A phenylalanine on the first helix is the landmark of this site, with leucines and a proline nearby and charged residues farther out. The target is a LysR family transcriptional regulator from Streptomyces hygroscopicus, possibly just one domain of it, and the binder is a nanobody.

Target sequence: MDPRLPRCFLAVTEELHIGRAATRLHMRQPPLSRAIRKLEADLGAPLFDRTAAGVTLTPAGALGRDRGRSELLEATPFS

Starting nanobody: QVQLVESGGGLVQPGRSLRLSCAASGYSGSIIYGAWYRQAPGKQRELVASIFGDFLTRYADSVKGRFTISRDNGKNTVYLQMNSLKPEDTAVYYCNVYFSDYWGQGTQVTVSS

This is the structural model for those sequences.
């Protein structure tokens, strides 16, 4: 079974909406939001900006999306 | 089935160094998140260091300047370099690369004269 947190993070980067990401993951929205907040707290930096209009990526979040997306699609090796 | 194996612990004198390794197996992708936690007897498990990608790191105040977390993208391995070890660093060290409640057995670090 795939690791839980990377899938939560990537779903939010793709949907840019917590509710849609939760639906895609077959999760309720509050647990998904808590998982993302806990990740950001452990890292000491935000990965997303949340507003009433929706969700956007911070620069750190965008870098994490690009690396995570590449790895999940069996990205080209660096060498 | 994903498995995590911590290694590199031991008994060392104060001021010495150790390098811990956390190898993930059963997963072919690269690790984007890694963290080291430690638990001393009678205490709660605490975050020691975390890394996201190759651009965000965080350290507990008690280890800043002495410990360094790193990743090896090609080997699905996370490391903790521990320099200038002190008796208060004595603990079982655990890695977590999936931010889950899944924990391995850990690796014991004992710093004593």
């Amino acid at each position: 079974m795939d690791p839980r947190l990377p899938r939560c993070f990537l779903a939010v980067t793709e949907e840019l909406h917590i509710g849609r990401a939760a639906t895609r993951l077959h999760m309720r929205q509050p647990p998904l939001s808590r998982a993302i907040r806990k990740l950001e707290a452990d890292l000491g930096a935000p990965l997303f900006d949340r507003t009433a209009a929706g969700v956007t990526l911070t620069p750190a979040g965008a870098l994490g999306r690009d690396r995570g997306r590449s790895e999940l699609l069996e990205a080209t090796p660096f060498s | 089935q994903v498995q995590l194996v911590e290694s590199g612990g031991g008994l060392v004198q104060p001021g010495r160094s150790l390098r811990l390794s956390c190898a993930a197996s059963g997963y072919s992708g690269s690790i984007i998140y890694g963290a080291w936690y430690r638990q001393a007897p009678g205490k709660q498990r605490e975050l020691v260091a975390s890394i996201f990608g190759d651009f965000l790191t965080r350290y507990a105040d008690s280890v800043k300047g002495r410990f360094t977390i790193s990743r090896d993208n090609g080997k699905n391995t996370v490391y903790l370099q521990m320099n200038s070890l002190k008796p208060e660093d004595t603990a079982v060290y655990y890695c977590n690369v999936y931010f889950s409640d899944y924990w391995g057995q850990g690796t014991q670090v004992t710093v004593s004269s």

All structures and binding outcomes here are computational estimates, and none has been measured. Each mutant is made from the baseline, meaning the best design so far, and compared with it. Substitutions are always in the binder, and the residues they contact are the target's.

The first mutant is G53F, in CDR2. The glycine has no contacts to describe, since the starting nanobody cannot be placed reliably on the target. There is reason to expect that G53F makes binding much stronger, and it becomes the baseline. The new ring lies against target G64, R67, G68 and E71. Two glycines a turn apart leave a bare patch of helix, which a flat ring probably covers well.

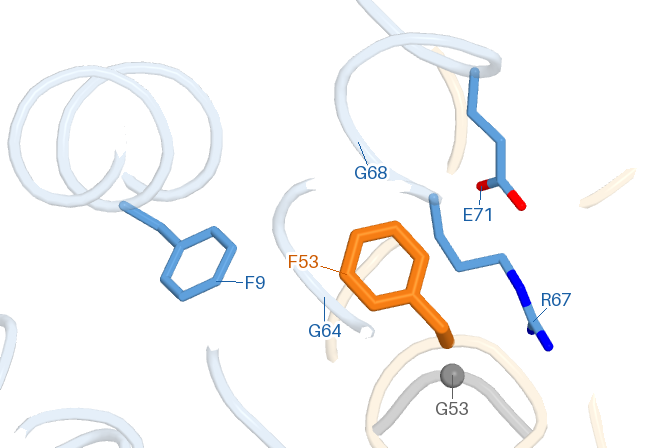
G53F beside target G64, R67, G68 and E71, with the old side chain gray, the new one orange and target residues blue. Here and below, any dashes link polar atoms that lie close in one sampled model; the description keeps to bonds found in a majority of the models.

Next, I32T in CDR1 comes with I51P in CDR2. I32 rests on target P6 and L72, while I51 only grazes L43. According to the prediction, the pair makes the binder far worse at holding the target, so it is dropped. No dependable binding arrangement remains. Threonine may weaken a hydrophobic contact and proline may distort the start of CDR2, but their effects cannot be separated.

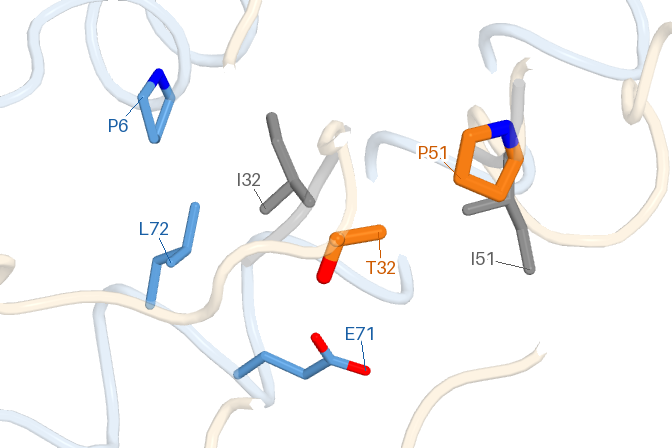
I32T and I51P laid onto the earlier design's pose, near target P6, E71 and L72.

F53S replaces the ring on target G64, R67, G68 and E71 with a small polar group. With it introduced, predicted affinity falls sharply, and F53 stays. The serine hydrogen bonds to E71, and binder Y37 gains a bond to target K38, but these apparently cannot make up for uncovering the glycine patch.

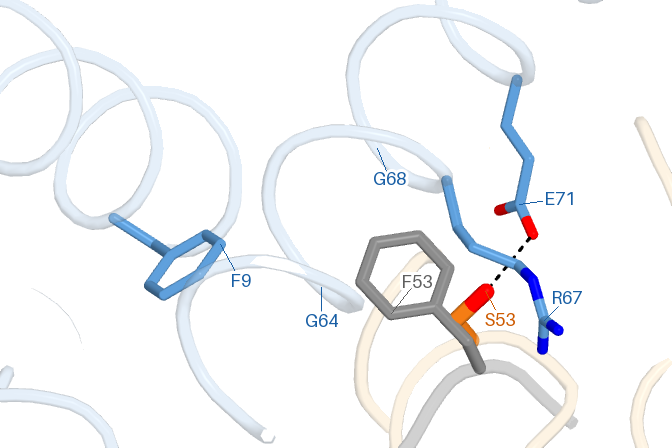
F53S with target G64, R67, G68 and E71.

Y27A in CDR1 is paired with F52L in CDR2. Y27 brushes target P3, P6 and L72, and F52 sits among target F9, L39, L43, L47 and G64. The computed effect on binding is strongly unfavorable, and neither is kept. The model no longer settles on a complex. I suspect F52L, given how enclosed the ring is in the baseline, though Y27A may contribute.

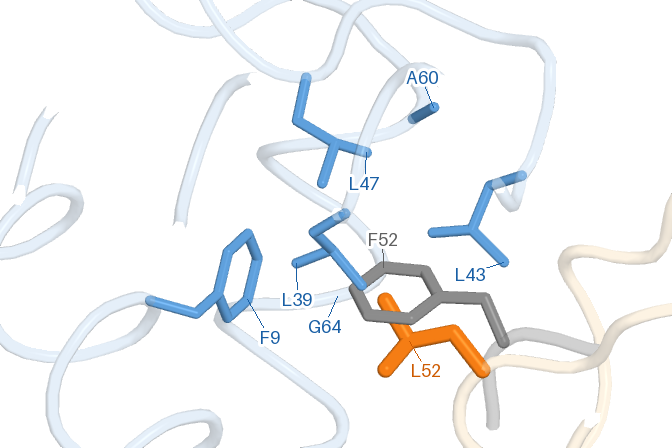
F52L among target F9, L39, L43, L47 and G64.

In CDR3, Y98D changes a tyrosine that leans on target P3. We can expect this substitution to strengthen binding, so it joins the baseline. The aspartate lies against L5 and P6. Elsewhere, binder I32 trades target L72 for L5 and binder F53 reaches F9, while some contacts with target D42 go. The shorter side chain may let the nanobody settle differently against the first helix.

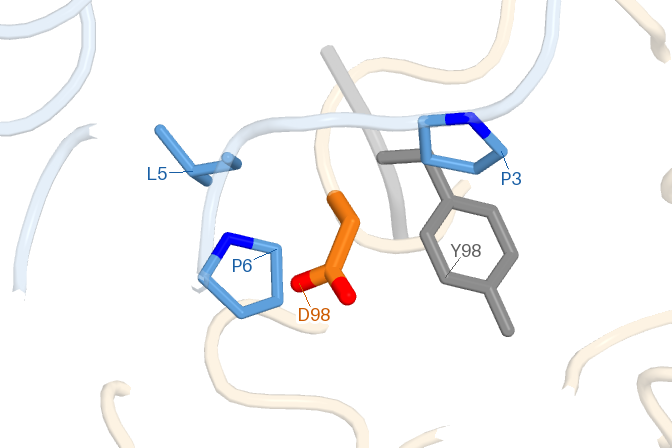
Y98D beside target P3, L5 and P6.

I32F arrives together with R58K in CDR2. I32 now touches target L5, P6 and F9, while R58 rests on L43 and G44 and hydrogen bonds to the A41 backbone. The prediction has this mutant holding the target better, and both substitutions carry forward. F32 spans P6, F9, L10 and G68, whereas K58 keeps the packing without the hydrogen bond. A ring bridging two helices is a plausible explanation, but the gain belongs to the pair.

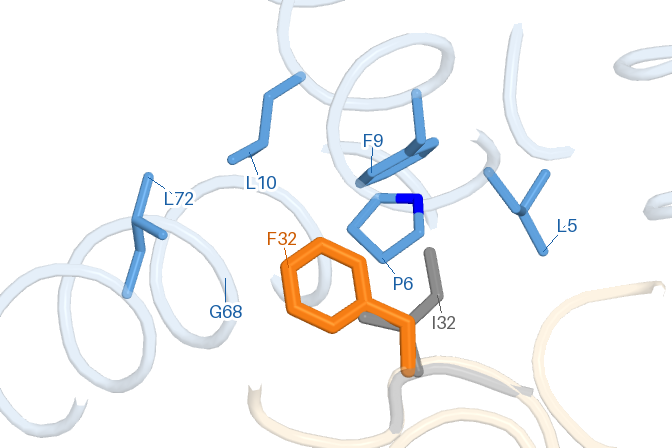
I32F with target L5, P6, F9, L10 and G68.

The next mutant combines F32W with F99Q in CDR3. F32 covers target P6, F9, L10 and G68, and F99 touches L5, K38 and L39. With both in place, modelled affinity rises, making this the baseline. W32 keeps the phenylalanine's partners and adds L72. Q99 retains L5 and hydrogen bonds to the A35 backbone. Binder Y37 also bonds to target K38, binder K58 to the A41 backbone, and binder K75 forms a salt bridge with target E71. Broader packing and the new polar links could both help.

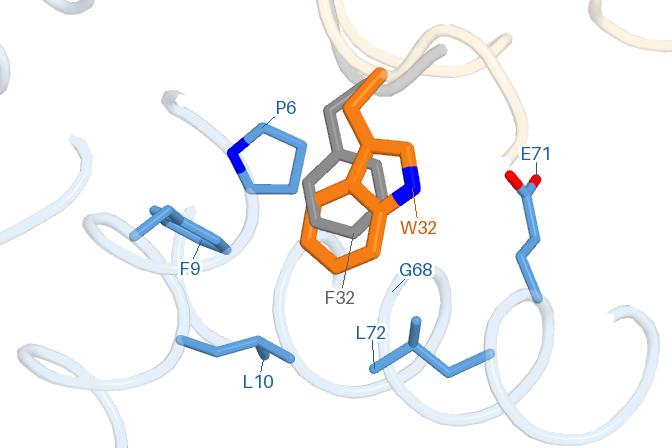
F32W with target P6, F9, L10, G68 and L72.

D98G removes a side chain that, in this baseline, touches target P6 and forms a salt bridge with R4. Its predicted effect on binding is very unfavorable, so D98 remains. Glycine makes no consistent contact, and binder W32 slides from target F9, L10 and G68 toward L5 and L39. The aspartate may therefore help position the whole interface.

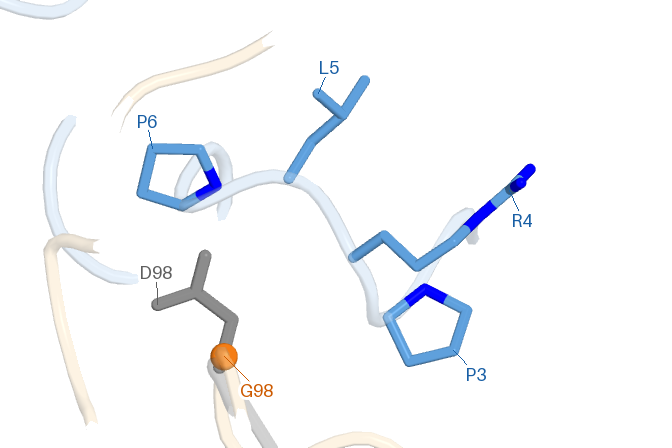
D98G near target P3, R4, L5 and P6.

F55V and K58T both alter CDR2. F55 lies on target A60, L63, G64 and R67, while K58 contacts L43, G44 and the A41 backbone. Binding is expected to be much weaker, and the pair is discarded. Valine reaches only A60 and L63. Threonine keeps L43 and bonds to the D42 backbone instead, and the salt bridge from binder D98 to target R4 is lost. Reduced coverage around G64 is a likely cost, although either substitution could be responsible.

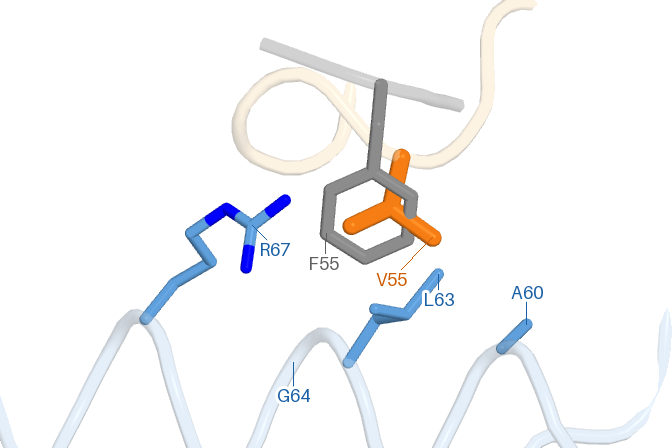
F55V against target A60, L63, G64 and R67.

F52I changes only the residue nestled among target F9, L39, L43, L47 and G64. By the prediction, the binder becomes far worse at holding the target, and F52 is retained. The mutant has no trustworthy placement. Isoleucine is hydrophobic too, so this pocket seems to need the reach and flat shape of the ring.

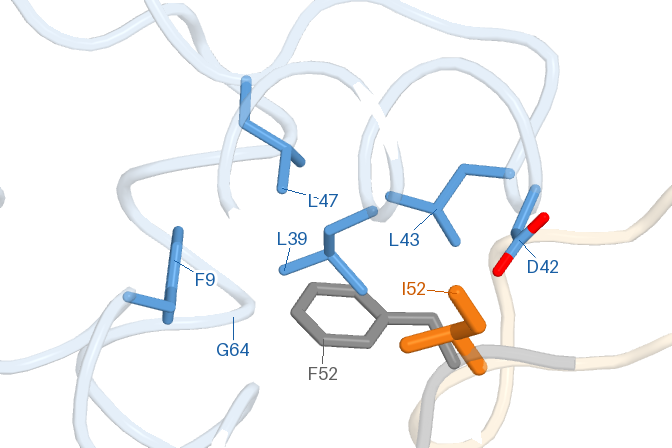
F52I among target F9, L39, L43, L47 and G64.

D98K reverses the charge of the residue touching target R4 and P6. Computed affinity drops steeply, leaving the baseline unchanged. Lysine merely skims M1 and L5, binder Y27 comes off R4, and binder W32 loses F9 and L10. A positive side chain cannot replace the salt bridge and is probably repelled by the arginine.

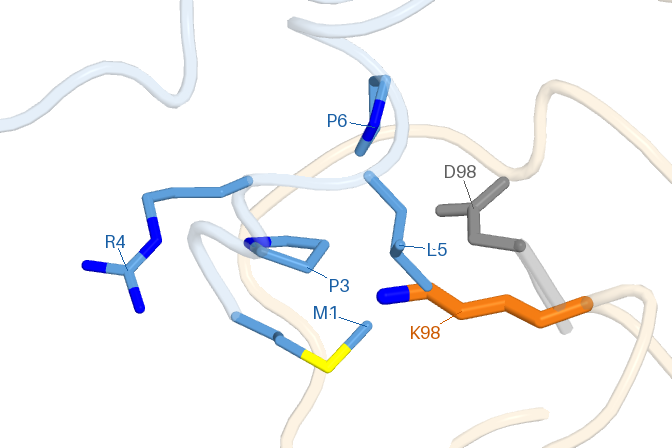
D98K near target M1, R4, L5 and P6.

Y33F in CDR1 comes with F55H. Y33 lies against target L5, L39, D42 and L43 and hydrogen bonds to D42, while F55 covers A60, L63, G64 and R67. The modelled effect is heavily unfavorable to binding, and neither carries forward. F33 preserves the packing but lacks the hydrogen bond. H55 bonds to the A60 backbone and keeps A60 and L63, but leaves G64 and R67. Each gives something up, and I can't tell which loss matters more.

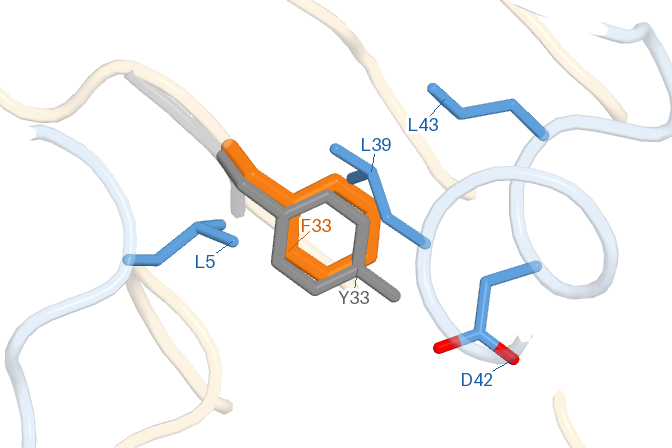
Y33F with target L5, L39, D42 and L43.

Y33L plus F52I puts aliphatic side chains at two aromatic positions that share target L39 and L43. There is reason to expect far weaker binding, so the baseline stands. No convincing complex emerges. Since F52I does that alone, this says little about leucine at position 33.

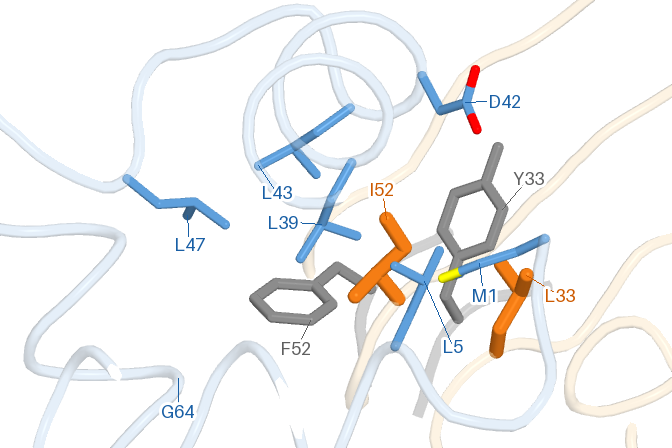
F52I and Y33L with target L5, L39, D42, L43 and L47.

Y33N alters just the tyrosine on target L5, L39, D42 and L43. According to the model, the binder holds the target much less well, and Y33 stays. Asparagine touches only L5 and L39. Binder Y37 picks up a hydrogen bond to D42, but binder S50 loses its bond to that residue's backbone and binder K75 parts from E71. Asparagine is presumably too short to provide tyrosine's combination of packing and hydrogen bonding.

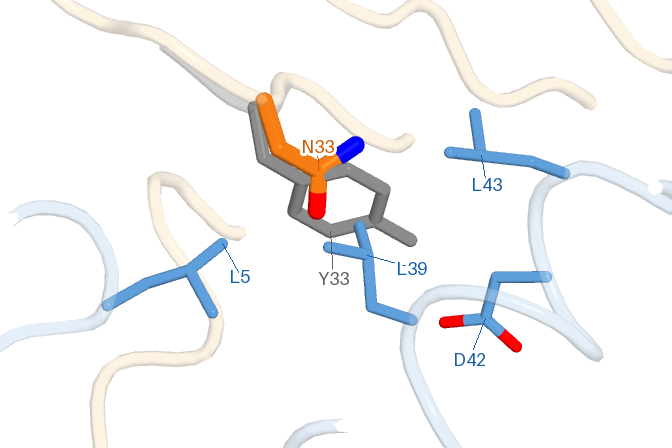
Y33N with target L5, L39, D42 and L43.

F53R puts a positive charge where the ring meets target G64, R67, G68 and E71. With this substitution, predicted affinity falls a long way, and it is set aside. The arginine bonds to the G64 backbone but leaves G68 and E71, and it sits close to the like charge of target R67. Repulsion probably adds to the problem it shares with serine, poor coverage of the glycine patch.

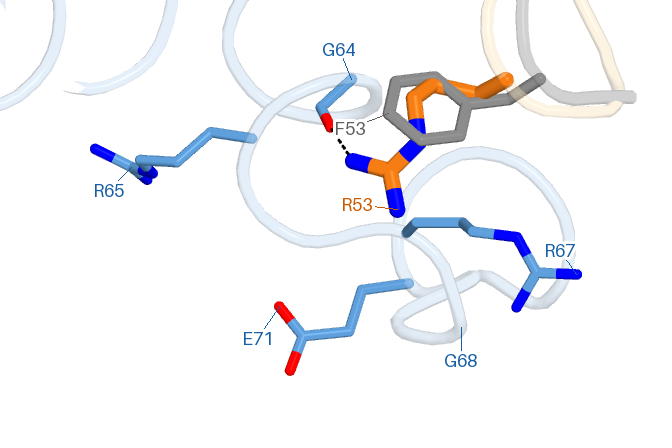
F53R beside target G64, R67, G68 and E71.

W32V is combined with I51F. W32 spans target P6, F9, L10, G68 and L72, and I51 has only a glancing contact with L43. The predicted effect on binding is markedly unfavorable, so both are dropped. Valine keeps just P6 and L72, and F51 still hardly reaches L43. Lost tryptophan packing is the visible explanation, but a bulkier residue 51 could also disturb CDR2, where F52 loses target G64.

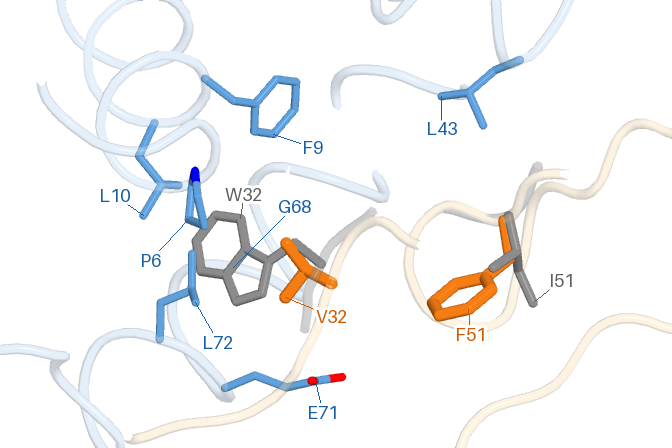
W32V and I51F with target P6, F9, L10, L43, G68 and L72.

D98V places a hydrophobic branch where aspartate meets target R4 and P6. Much weaker binding is expected, and the baseline keeps D98. Valine just brushes L5, and binder W32 shifts off L10 and G68. Glycine, lysine and valine all forfeit the salt bridge, which suggests that the negative charge is what counts.

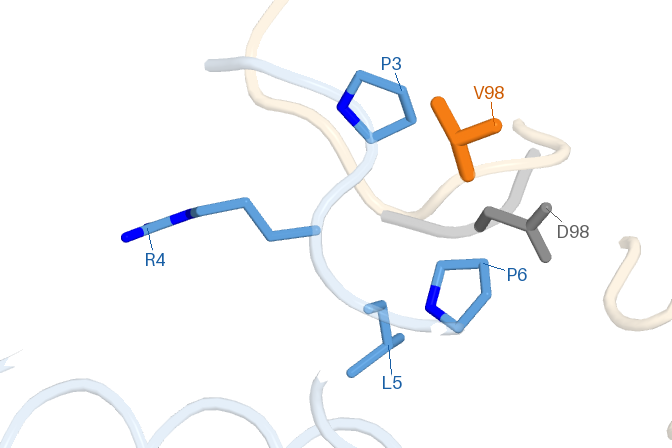
D98V near target P3, R4, L5 and P6.

W32I restores the starting residue in place of the ring on target P6, F9, L10, G68 and L72. The prediction makes the binder worse at holding the target, though by less than the W32V pair, and W32 stays. Isoleucine contacts L5, P6 and F9, while binder Y37, K58 and K75 lose polar links. This isolates a benefit of tryptophan over isoleucine, probably its fuller coverage of both helices.

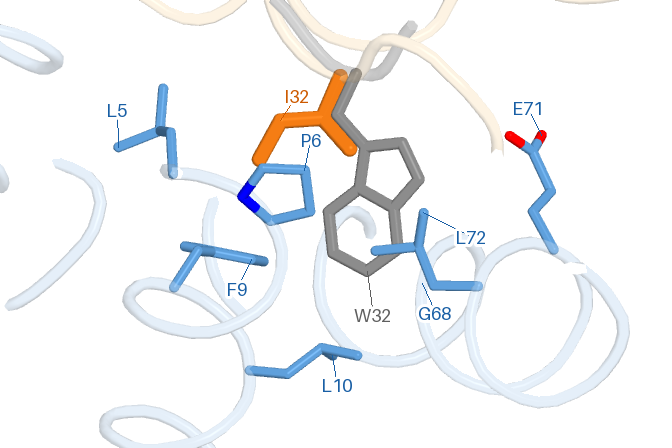
W32I with target L5, P6, F9, L10, G68 and L72.

F52Y adds a hydroxyl to the ring enclosed by target F9, L39, L43, L47 and G64. Its computed effect on binding is severely unfavorable, and it is not kept. With no reliable complex, there are no contacts to explain why. My inference is that the pocket offers the hydroxyl neither room nor a polar partner.

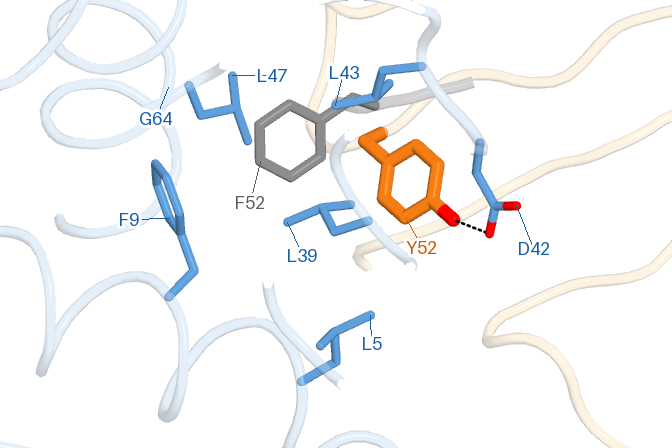
F52Y among target F9, L39, L43, L47 and G64.

The best design overall is the baseline reached with F32W and F99Q. Relative to the start it carries I32W, G53F, R58K, Y98D and F99Q, and it is predicted to bind far better, with a confidently modelled interface.

Final nanobody: QVQLVESGGGLVQPGRSLRLSCAASGYSGSIWYGAWYRQAPGKQRELVASIFFDFLTKYADSVKGRFTISRDNGKNTVYLQMNSLKPEDTAVYYCNVDQSDYWGQGTQVTVSS

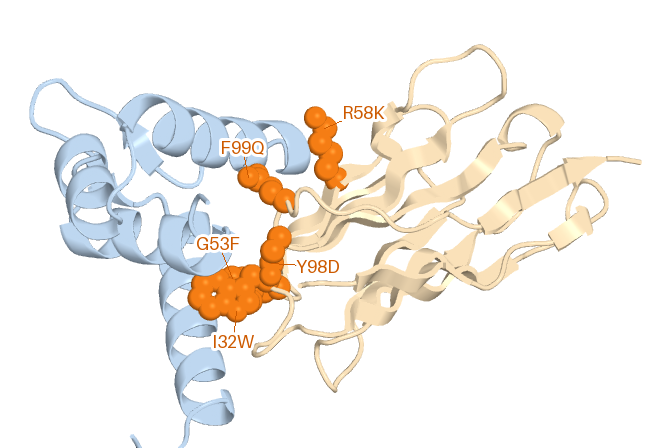
The whole final complex, with the target pale blue, the binder pale orange and side chains that differ from the start as orange spheres.

For this target, the predictions favor an aromatic core from CDR1 and CDR2. Binder F52 fills the pocket around target F9, F53 covers the G64 and G68 patch, and W32 bridges two helices. Binder Y33 combines leucine packing with a hydrogen bond to target D42. Binder F55 extends the cover toward A60 and L63, although it, like K58 and Q99, is never changed alone.

At the edges, the predictions favor complementary charge, most clearly binder D98 facing target R4. The model also pairs binder D54 with target R67, and the binder's framework residues R71 and K75 with target E71, though no mutant tests those positions. The changes to avoid, by these predictions, are shrinking the core rings, putting a branched side chain or a hydroxyl at position 52, bringing a positive charge near target R67, and removing the acid at position 98.